The target is bacteriohemerythrin from Clostridium acetobutylicum: MFVWKDEFELGIDKIDNEHRKLFEIANKGYELLKNEFYVDKYDKIMDIIVELKEYAEFHFSEEEDYLASIGYKKLFTHKLEHDSFIKKVESFNIKEIDYDQDKYIQEMLDFVVTWIKEHILEKDREYID

The starting antibody Fv, with VH and VL each numbered sequentially: VH: EVQLVQSGAEVKKPGESLKISCKGSGYDFTSSFIGWVRQMPGKGLEWMGIIAPSVGTTRYSPSFQGQVTISADKSITTAYLQWSSLKASDTAMYYCARGLRLGIYAYWGQGTLVTVSS VL: DIVMTQTPLSSPVTLGQPASISCRSSQSLLDRYGKTRLSWLQQRPGQPPRLLIYDVSKRASGVPDRFSGSGAGTDFTLKISRVEAEDVGVYYCMQSIRGRATFGGGTKVEIK

Predicted structure:
């Protein structure tokens, strides 16, 4: 479960709001994982992963357009990091796991949240200096 | 069931303002994208732009940038298309569409006919 | 902007016969994530557009299997294996790379 902190603020309202939405989508996955009463729990979690991937693609497009508009010199490296994340999220497949699916889902969500957090704090901050 | 219900037909004069609406129901309005499409009489489809209602971020076709305003009010699950000053050439059918995925429009509104004449 | 060119502009077809609609883009529709964002829409007379095919070849929910899409790069095809009376209308290809869409000019399918 992720809690938004002021240190994630970059000062660009559009980008900051999009970052909040990414964490919001990831948190929907954590909340659904905790709920033992859903019959179709894993299908719902896969829908959230699709939502996350599609929103991340949208957000990365917006962020990259912004970086282009300010002439950010490390734009190509930033794009490659975005591409790597999307490819990783695309590889998630709960249905083909033959072990503890809840553990697999927990690891997926932890990867997503950790990646986004570290990307904001370590990479995105470089362009707001 | 997913539905997009658009506001009714409009008859306007050049220079007037207009705001038409697209109300979504049967899904989480903030988890998808809303696009707007123009169809001039007897013509094909033209993509105008898209909004992410959760954050209000918009993206416009170059042909429509600065010509219209796309907005959303997520508290009433409604997207809007707005003109500050209509032209006769704005006479067209306007559709909203919901993207399950970015750029994949699986659900369409019924259309809003806008007629602009002196 | 990516220009989408459809041929033919009009396709009169005898009931039960196949129809084939071509769409060409001004640049490759393969995006940086390995997706080809090419869709086909159907617009019956007096109706809003309806999604038929997305991601080149995937049929939308409720679309009969007589509709099929194929292609790669810049060249794409929609096929109707046996045209039925309800298939009358205008068909559009649409690219949507990076969430920015452009449509082809449309192909009118009609019964002769």

Every structure and binding outcome here is a computational prediction, and none comes from an experiment.

The first mutant carries VL K35D, in CDR-L1. The starting design has no reliable pose, so Lys35 has no contacts to describe. The predicted effect is a tighter hold on the target, and this mutant becomes the reference, the design that further changes build on and are compared with. Asp35 forms a salt bridge with target Lys53, though it also lies near target Glu57 and Glu90. Either the new acid or the removal of a positive charge could explain the gain.

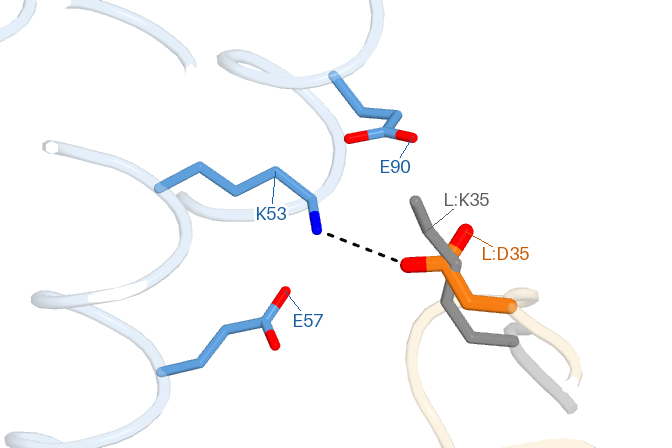
VL K35D, with the old side chain in gray, the new one in orange, and target Lys53, Glu57 and Glu90 in blue. Throughout, dashed lines are the polar contacts of just the one model drawn; the text counts only contacts that most of the models share.

VH Ser31, in CDR-H1, only grazes target Lys28 and Glu51. If you make S31E, predicted binding goes down. Glu31 pairs with Lys28, but it brings a negative charge close to Glu51, and VH Asp28 loses its own salt bridge to Lys28. The new acid seems to take over a neighbor's partner while adding repulsion.

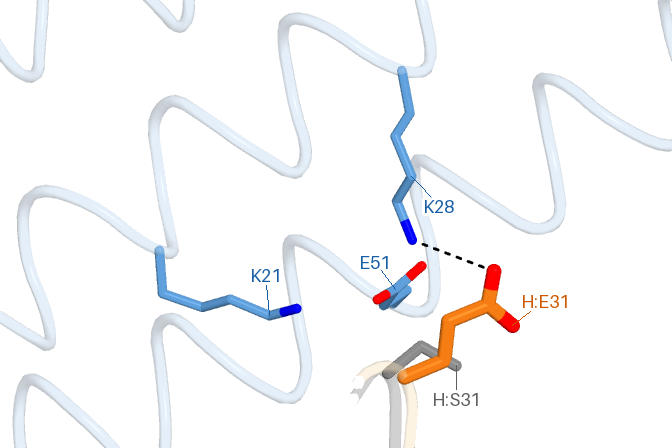
VH S31E with target Lys21, Lys28 and Glu51.

In CDR-H2, VH Val55 rests against target Asn17 and Glu18. When V55D is modeled, the complex is strongly destabilized. No dependable pose remains to inspect, but a carboxylate next to Glu18 would plausibly be repelled, and would be costly to shield from water.

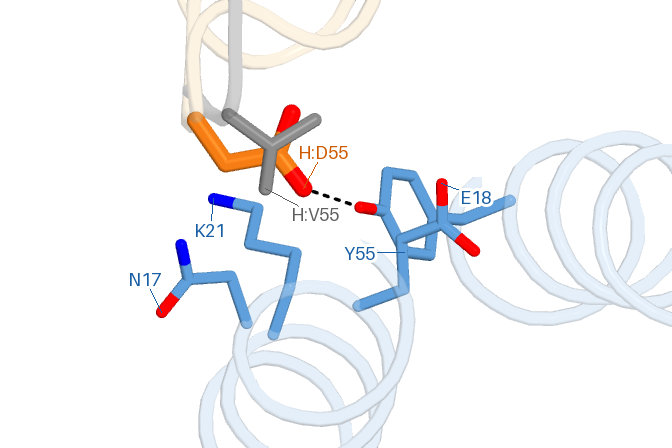
VH V55D with target Asn17, Glu18, Lys21 and Tyr55.

VH Arg101, in CDR-H3, lies against target Val50 and Glu54 and forms a salt bridge with the latter. The computed consequence of R101F for complex formation is a large gain, and the mutant becomes the reference. Phe101 nestles among target Glu54, Glu57, Phe58 and Ser61, with a backbone hydrogen bond to Glu54. The ring probably suits this helical surface better than a flexible charge does. Contacts shift elsewhere too: VH Asp28 gains target Lys21, and VH Ser31 engages target Ile25 and Glu51.

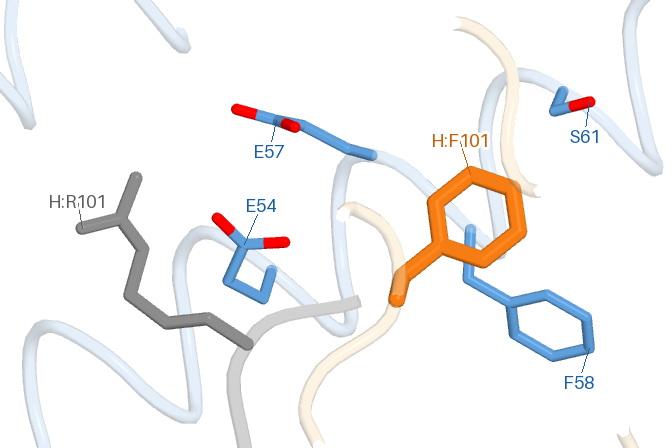
VH R101F with target Glu54, Glu57, Phe58 and Ser61, the old binder overlaid on the new pose.

VH Thr30, in CDR-H1, leans on target Lys21 and hydrogen-bonds to it. Versus the reference, the T30S mutant is predicted to be about as good a binder, so Thr30 stays. Serine keeps the hydrogen bond and gives up the packing, which suggests that threonine's methyl group adds little.

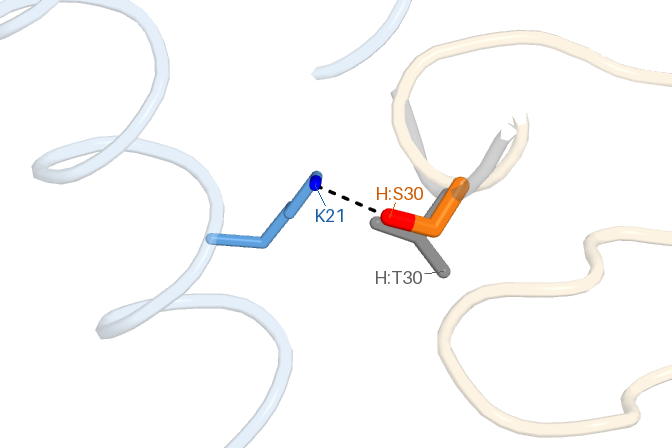
VH T30S with target Lys21.

Back in CDR-L1, VL Asp35 pairs with target Lys53 and sits near target Glu57 and Glu90. The change is D35R, and the modeled hold on the target is far looser. Arg35 forms salt bridges with target Glu54 and Glu57 but comes close to Lys53, while VH Asp28 loses its bridges to target Lys21 and Lys28. Since lysine also fares worse than aspartate, positive charge appears unwelcome at this position.

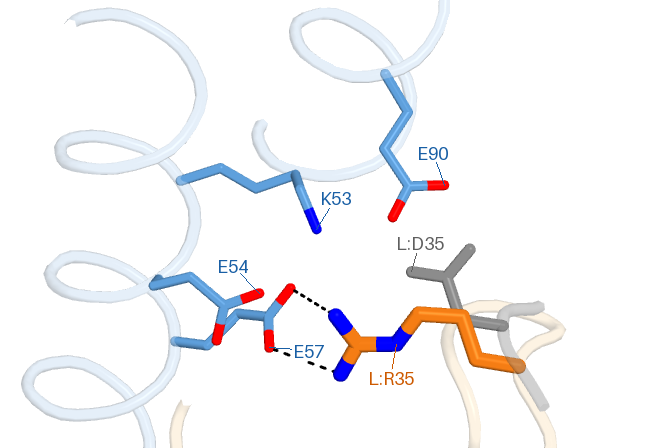
VL D35R with target Lys53, Glu54, Glu57 and Glu90.

VH Leu102, in CDR-H3, meets target Glu54 through a backbone hydrogen bond. If you make L102T, predicted binding goes up, and this mutant is the new reference. Thr102 keeps the backbone bond, adds a side-chain hydrogen bond to Glu54 and fits against it. A small hydroxyl-bearing residue likely serves that carboxylate better than leucine can. The gain comes even though VL Asp35 loses its bridge to target Lys53.

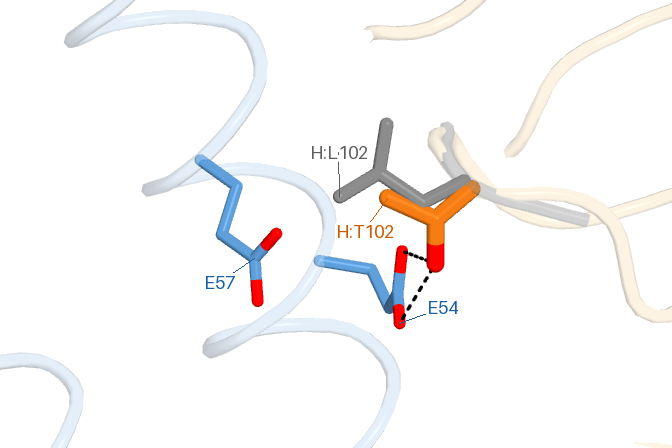
VH L102T with target Glu54 and Glu57.

VL Arg32, in CDR-L1, makes salt bridges with target Glu64 and Asp83. When R32L is modeled, the complex is destabilized. Leu32 merely brushes target Asp83 and Lys87. This acidic patch seems to call for a long, positive side chain, and salt bridges gained elsewhere do not make up the difference.

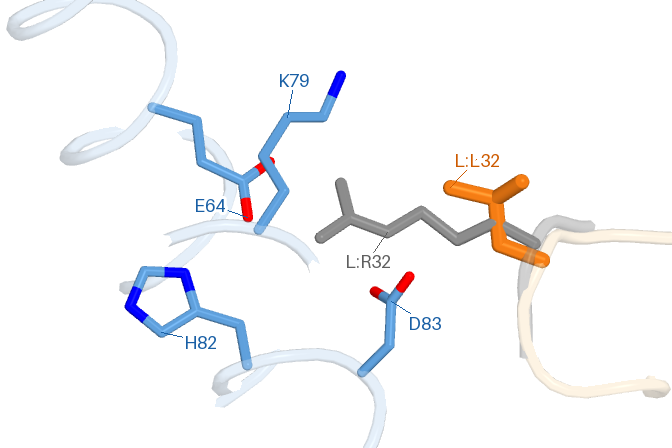
VL R32L with target Glu64, Lys79, His82 and Asp83.

At the base of CDR-H3, VH Arg98 pairs with target Glu51. For complex formation, R98Y makes essentially no computed difference, and the reference stands. Tyr98 finds no lasting contact with the target. The arginine's salt bridge may be dispensable, or its loss may be offset as VH Ser31 settles against Glu51 and VL Asp35 regains target Lys53.

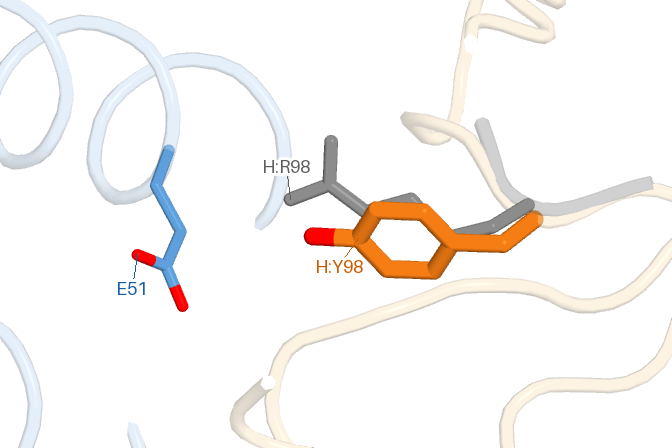
VH R98Y with target Glu51.

VH Phe101 lies across target Glu54, Glu57, Phe58 and Ser61. Versus the reference, the F101V mutant is predicted to be a much weaker binder, and it cannot be placed reliably on the target. Hydrophobicity alone is apparently not enough here: a short, branched valine probably cannot span the surface that the ring covers.

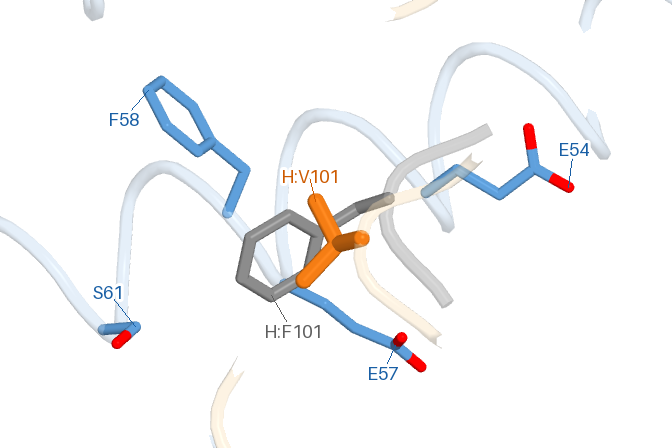
VH F101V with target Glu54, Glu57, Phe58 and Ser61.

VH Thr57, in CDR-H2, hydrogen-bonds to target Lys14 and touches target Phe58. The change is T57A, and the predicted hold is neither noticeably tighter nor looser, so threonine is kept. Ala57 still reaches Phe58 but cannot make the hydrogen bond. That bond may be worth little, as is common where water can take the partner's place.

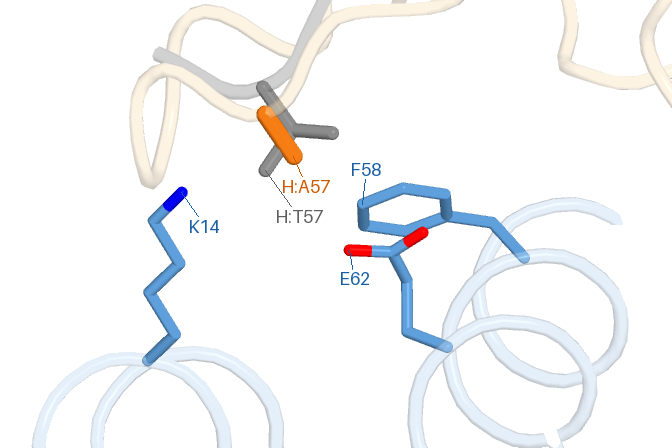
VH T57A with target Lys14, Phe58 and Glu62.

VL Arg37, in CDR-L1, forms salt bridges with target Glu54 and Glu57 while lying near the like-charged target Lys53. If you make R37Y, computed binding drops sharply, and no trustworthy pose emerges. The likely reason is that neutral tyrosine cannot balance these glutamates, which CDR-H3 also presses against.

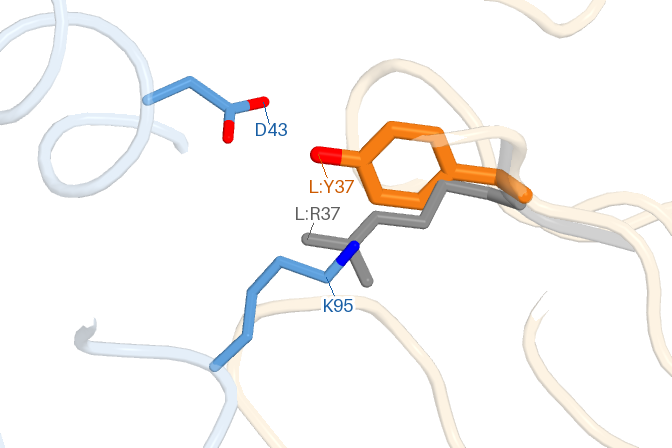
VL R37Y with target Asp43 and Lys95, the old binder overlaid on the new pose.

VH R98N replaces the arginine that pairs with target Glu51 with a short, neutral amide. When it is modeled, the complex is essentially unaffected, and the change is not carried forward. Asn98 has no consistent target contact, and VL Asp35 again recovers target Lys53. With both tyrosine and asparagine tolerated, this position seems to carry little of the binding.

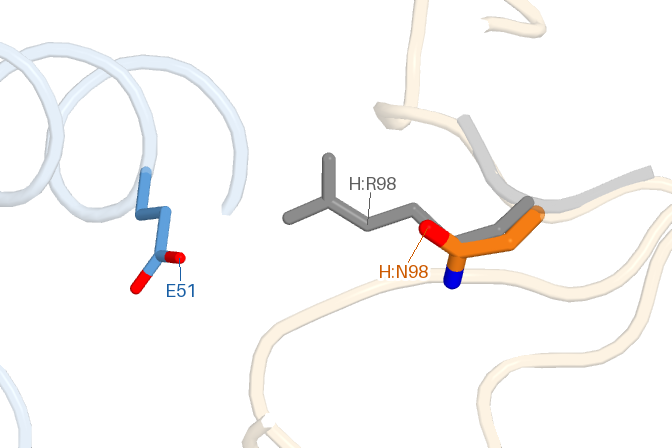
VH R98N with target Glu51.

VH T57E puts an acid where threonine contacts target Lys14 and Phe58. The predicted consequence for complex formation is a loss. Glu57 lies against both residues and forms a salt bridge with Lys14, but it also approaches target Glu62. Because alanine is tolerated, repulsion from Glu62 is a likelier cause than the missing hydroxyl.

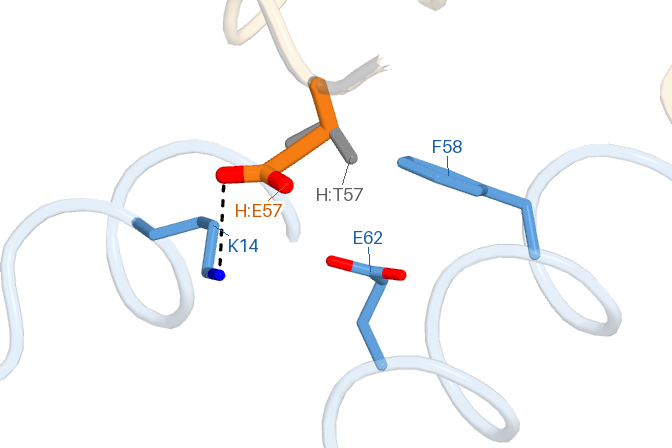
VH T57E with target Lys14, Phe58 and Glu62.

VH Leu100, in CDR-H3, sits against target Glu51 and Glu54. Versus the reference, the L100N mutant is expected to be far the weaker binder. Asn100 hardly reaches Glu54, and in CDR-H1, VH Ser31 and Phe33 lose their packing with target Ile25 and Tyr55, respectively. Glutamates have nonpolar stems as well as charged tips, and leucine probably covers these in a way that a smaller, polar amide cannot.

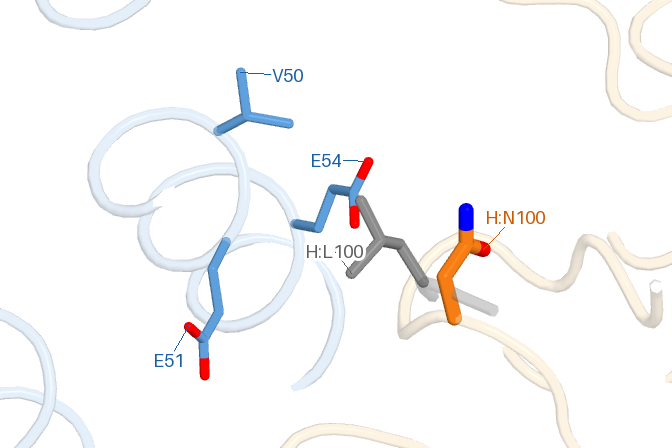
VH L100N with target Val50, Glu51 and Glu54.

In the current reference, VL Asp35 lies near target Glu57 and Glu90 with no salt bridge. The change is D35Y, and the modeled hold is about the same, so aspartate stays. Tyr35 rests on target Lys53 and Glu90 and hydrogen-bonds to the latter. That a neutral residue does as well suggests the earlier gain here owes more to removing a positive charge than to adding a negative one.

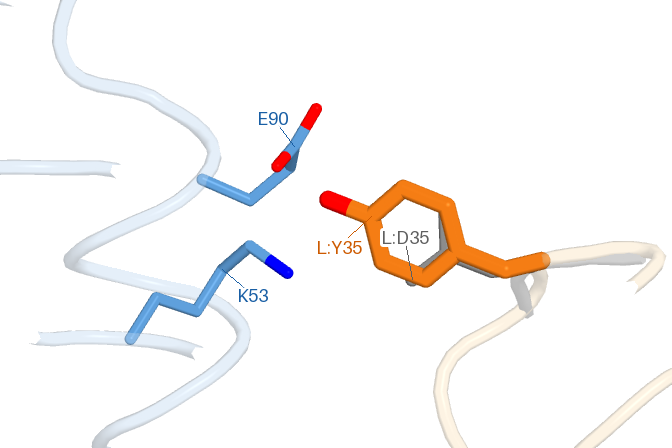
VL D35Y with target Lys53 and Glu90.

VH Val55 now contacts target Asn17, Glu18 and Phe58. If you make V55S, predicted binding stays roughly put, and the reference is unchanged. Ser55 only skims those residues and target Lys14, while VH Ser54 picks up target Lys21. Valine's packing thus looks expendable, which points to charge as the trouble with aspartate here.

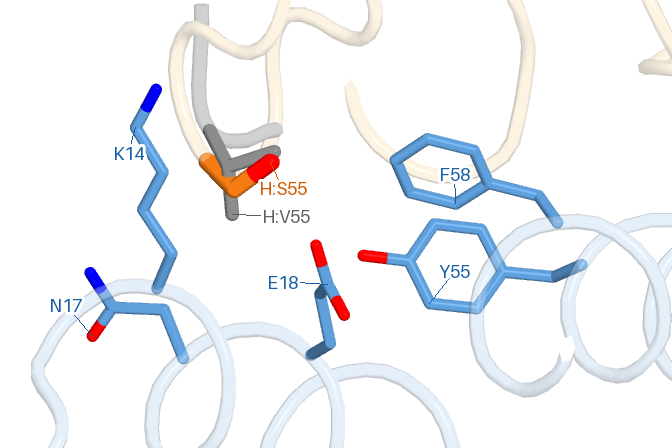
VH V55S with target Lys14, Asn17, Glu18, Tyr55 and Phe58.

VH T57M places a longer, nonpolar side chain where threonine meets target Lys14 and Phe58. When it is modeled, the complex is about as stable as before, and Thr57 is retained. Met57 lies along target Phe58 and Glu62, without the bond to Lys14. There seems to be room for a long residue, so glutamate's cost here is probably not a matter of size.

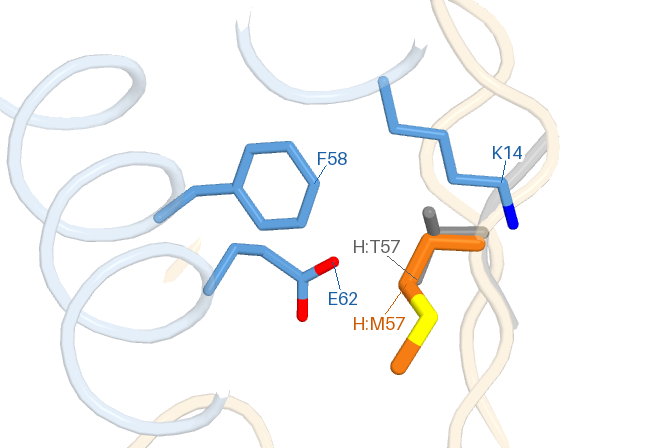
VH T57M with target Lys14, Phe58 and Glu62.

VH Ser31 now touches target Ile25 and hydrogen-bonds to target Glu51. For complex formation, S31R brings a computed loss. Arg31 keeps Ile25 and forms a salt bridge with Glu51, but VH Asp28 loses its bridges to target Lys21 and Lys28, as does VH Arg59 to target Glu62. As with glutamate, a long, charged side chain here seems to disrupt more than it adds.

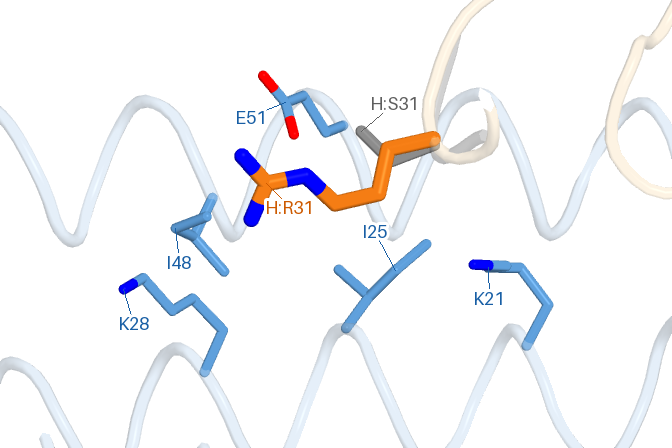
VH S31R with target Lys21, Ile25, Lys28, Ile48 and Glu51.

The best design overall combines VL K35D, VH R101F and VH L102T. It has a confidently modeled interface and is predicted to bind far better than the starting antibody.

Its sequence: VH: EVQLVQSGAEVKKPGESLKISCKGSGYDFTSSFIGWVRQMPGKGLEWMGIIAPSVGTTRYSPSFQGQVTISADKSITTAYLQWSSLKASDTAMYYCARGLFTGIYAYWGQGTLVTVSS VL: DIVMTQTPLSSPVTLGQPASISCRSSQSLLDRYGDTRLSWLQQRPGQPPRLLIYDVSKRASGVPDRFSGSGAGTDFTLKISRVEAEDVGVYYCMQSIRGRATFGGGTKVEIK

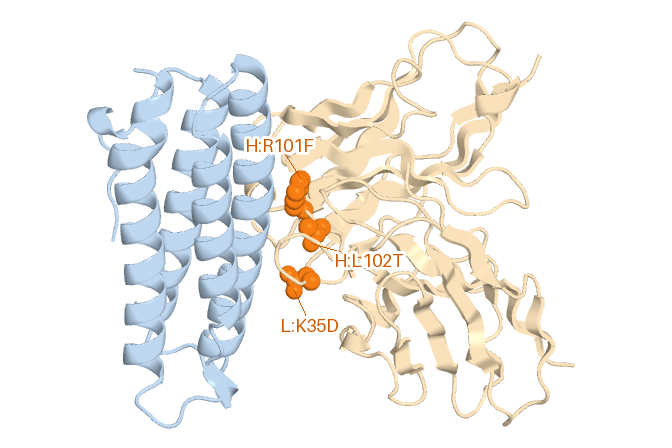
The final complex, with the target in pale blue, the binder in pale orange and the side chains that differ from the start as orange spheres.

The predictions favor a binder that covers the target helix around Glu54, Glu57 and Phe58 with CDR-H3. That means a nonpolar leucine at VH 100, an aromatic ring at VH 101 and a small hydrogen-bonding residue such as threonine at VH 102. From CDR-L1 they favor arginines, with VL Arg37 facing target Glu54 and Glu57 and VL Arg32 facing target Glu64 and Asp83. Nearby VL 35 does better without a positive charge, and aspartate and tyrosine serve about equally there.

Elsewhere the models allow more freedom, accepting serine at VH 30 and 55, alanine or methionine at VH 57, and tyrosine or asparagine at VH 98. They prefer the small serine at VH 31 to a long residue of either charge. They also argue against acids at VH 55 and 57, near target Glu18 and Glu62, and against shrinking the side chains at VH 100 and 101. A new salt bridge is by itself a poor guide on this surface of mixed charges: several mutants gain one and still lose predicted binding, probably because they meet a like charge or disturb pairs already in place.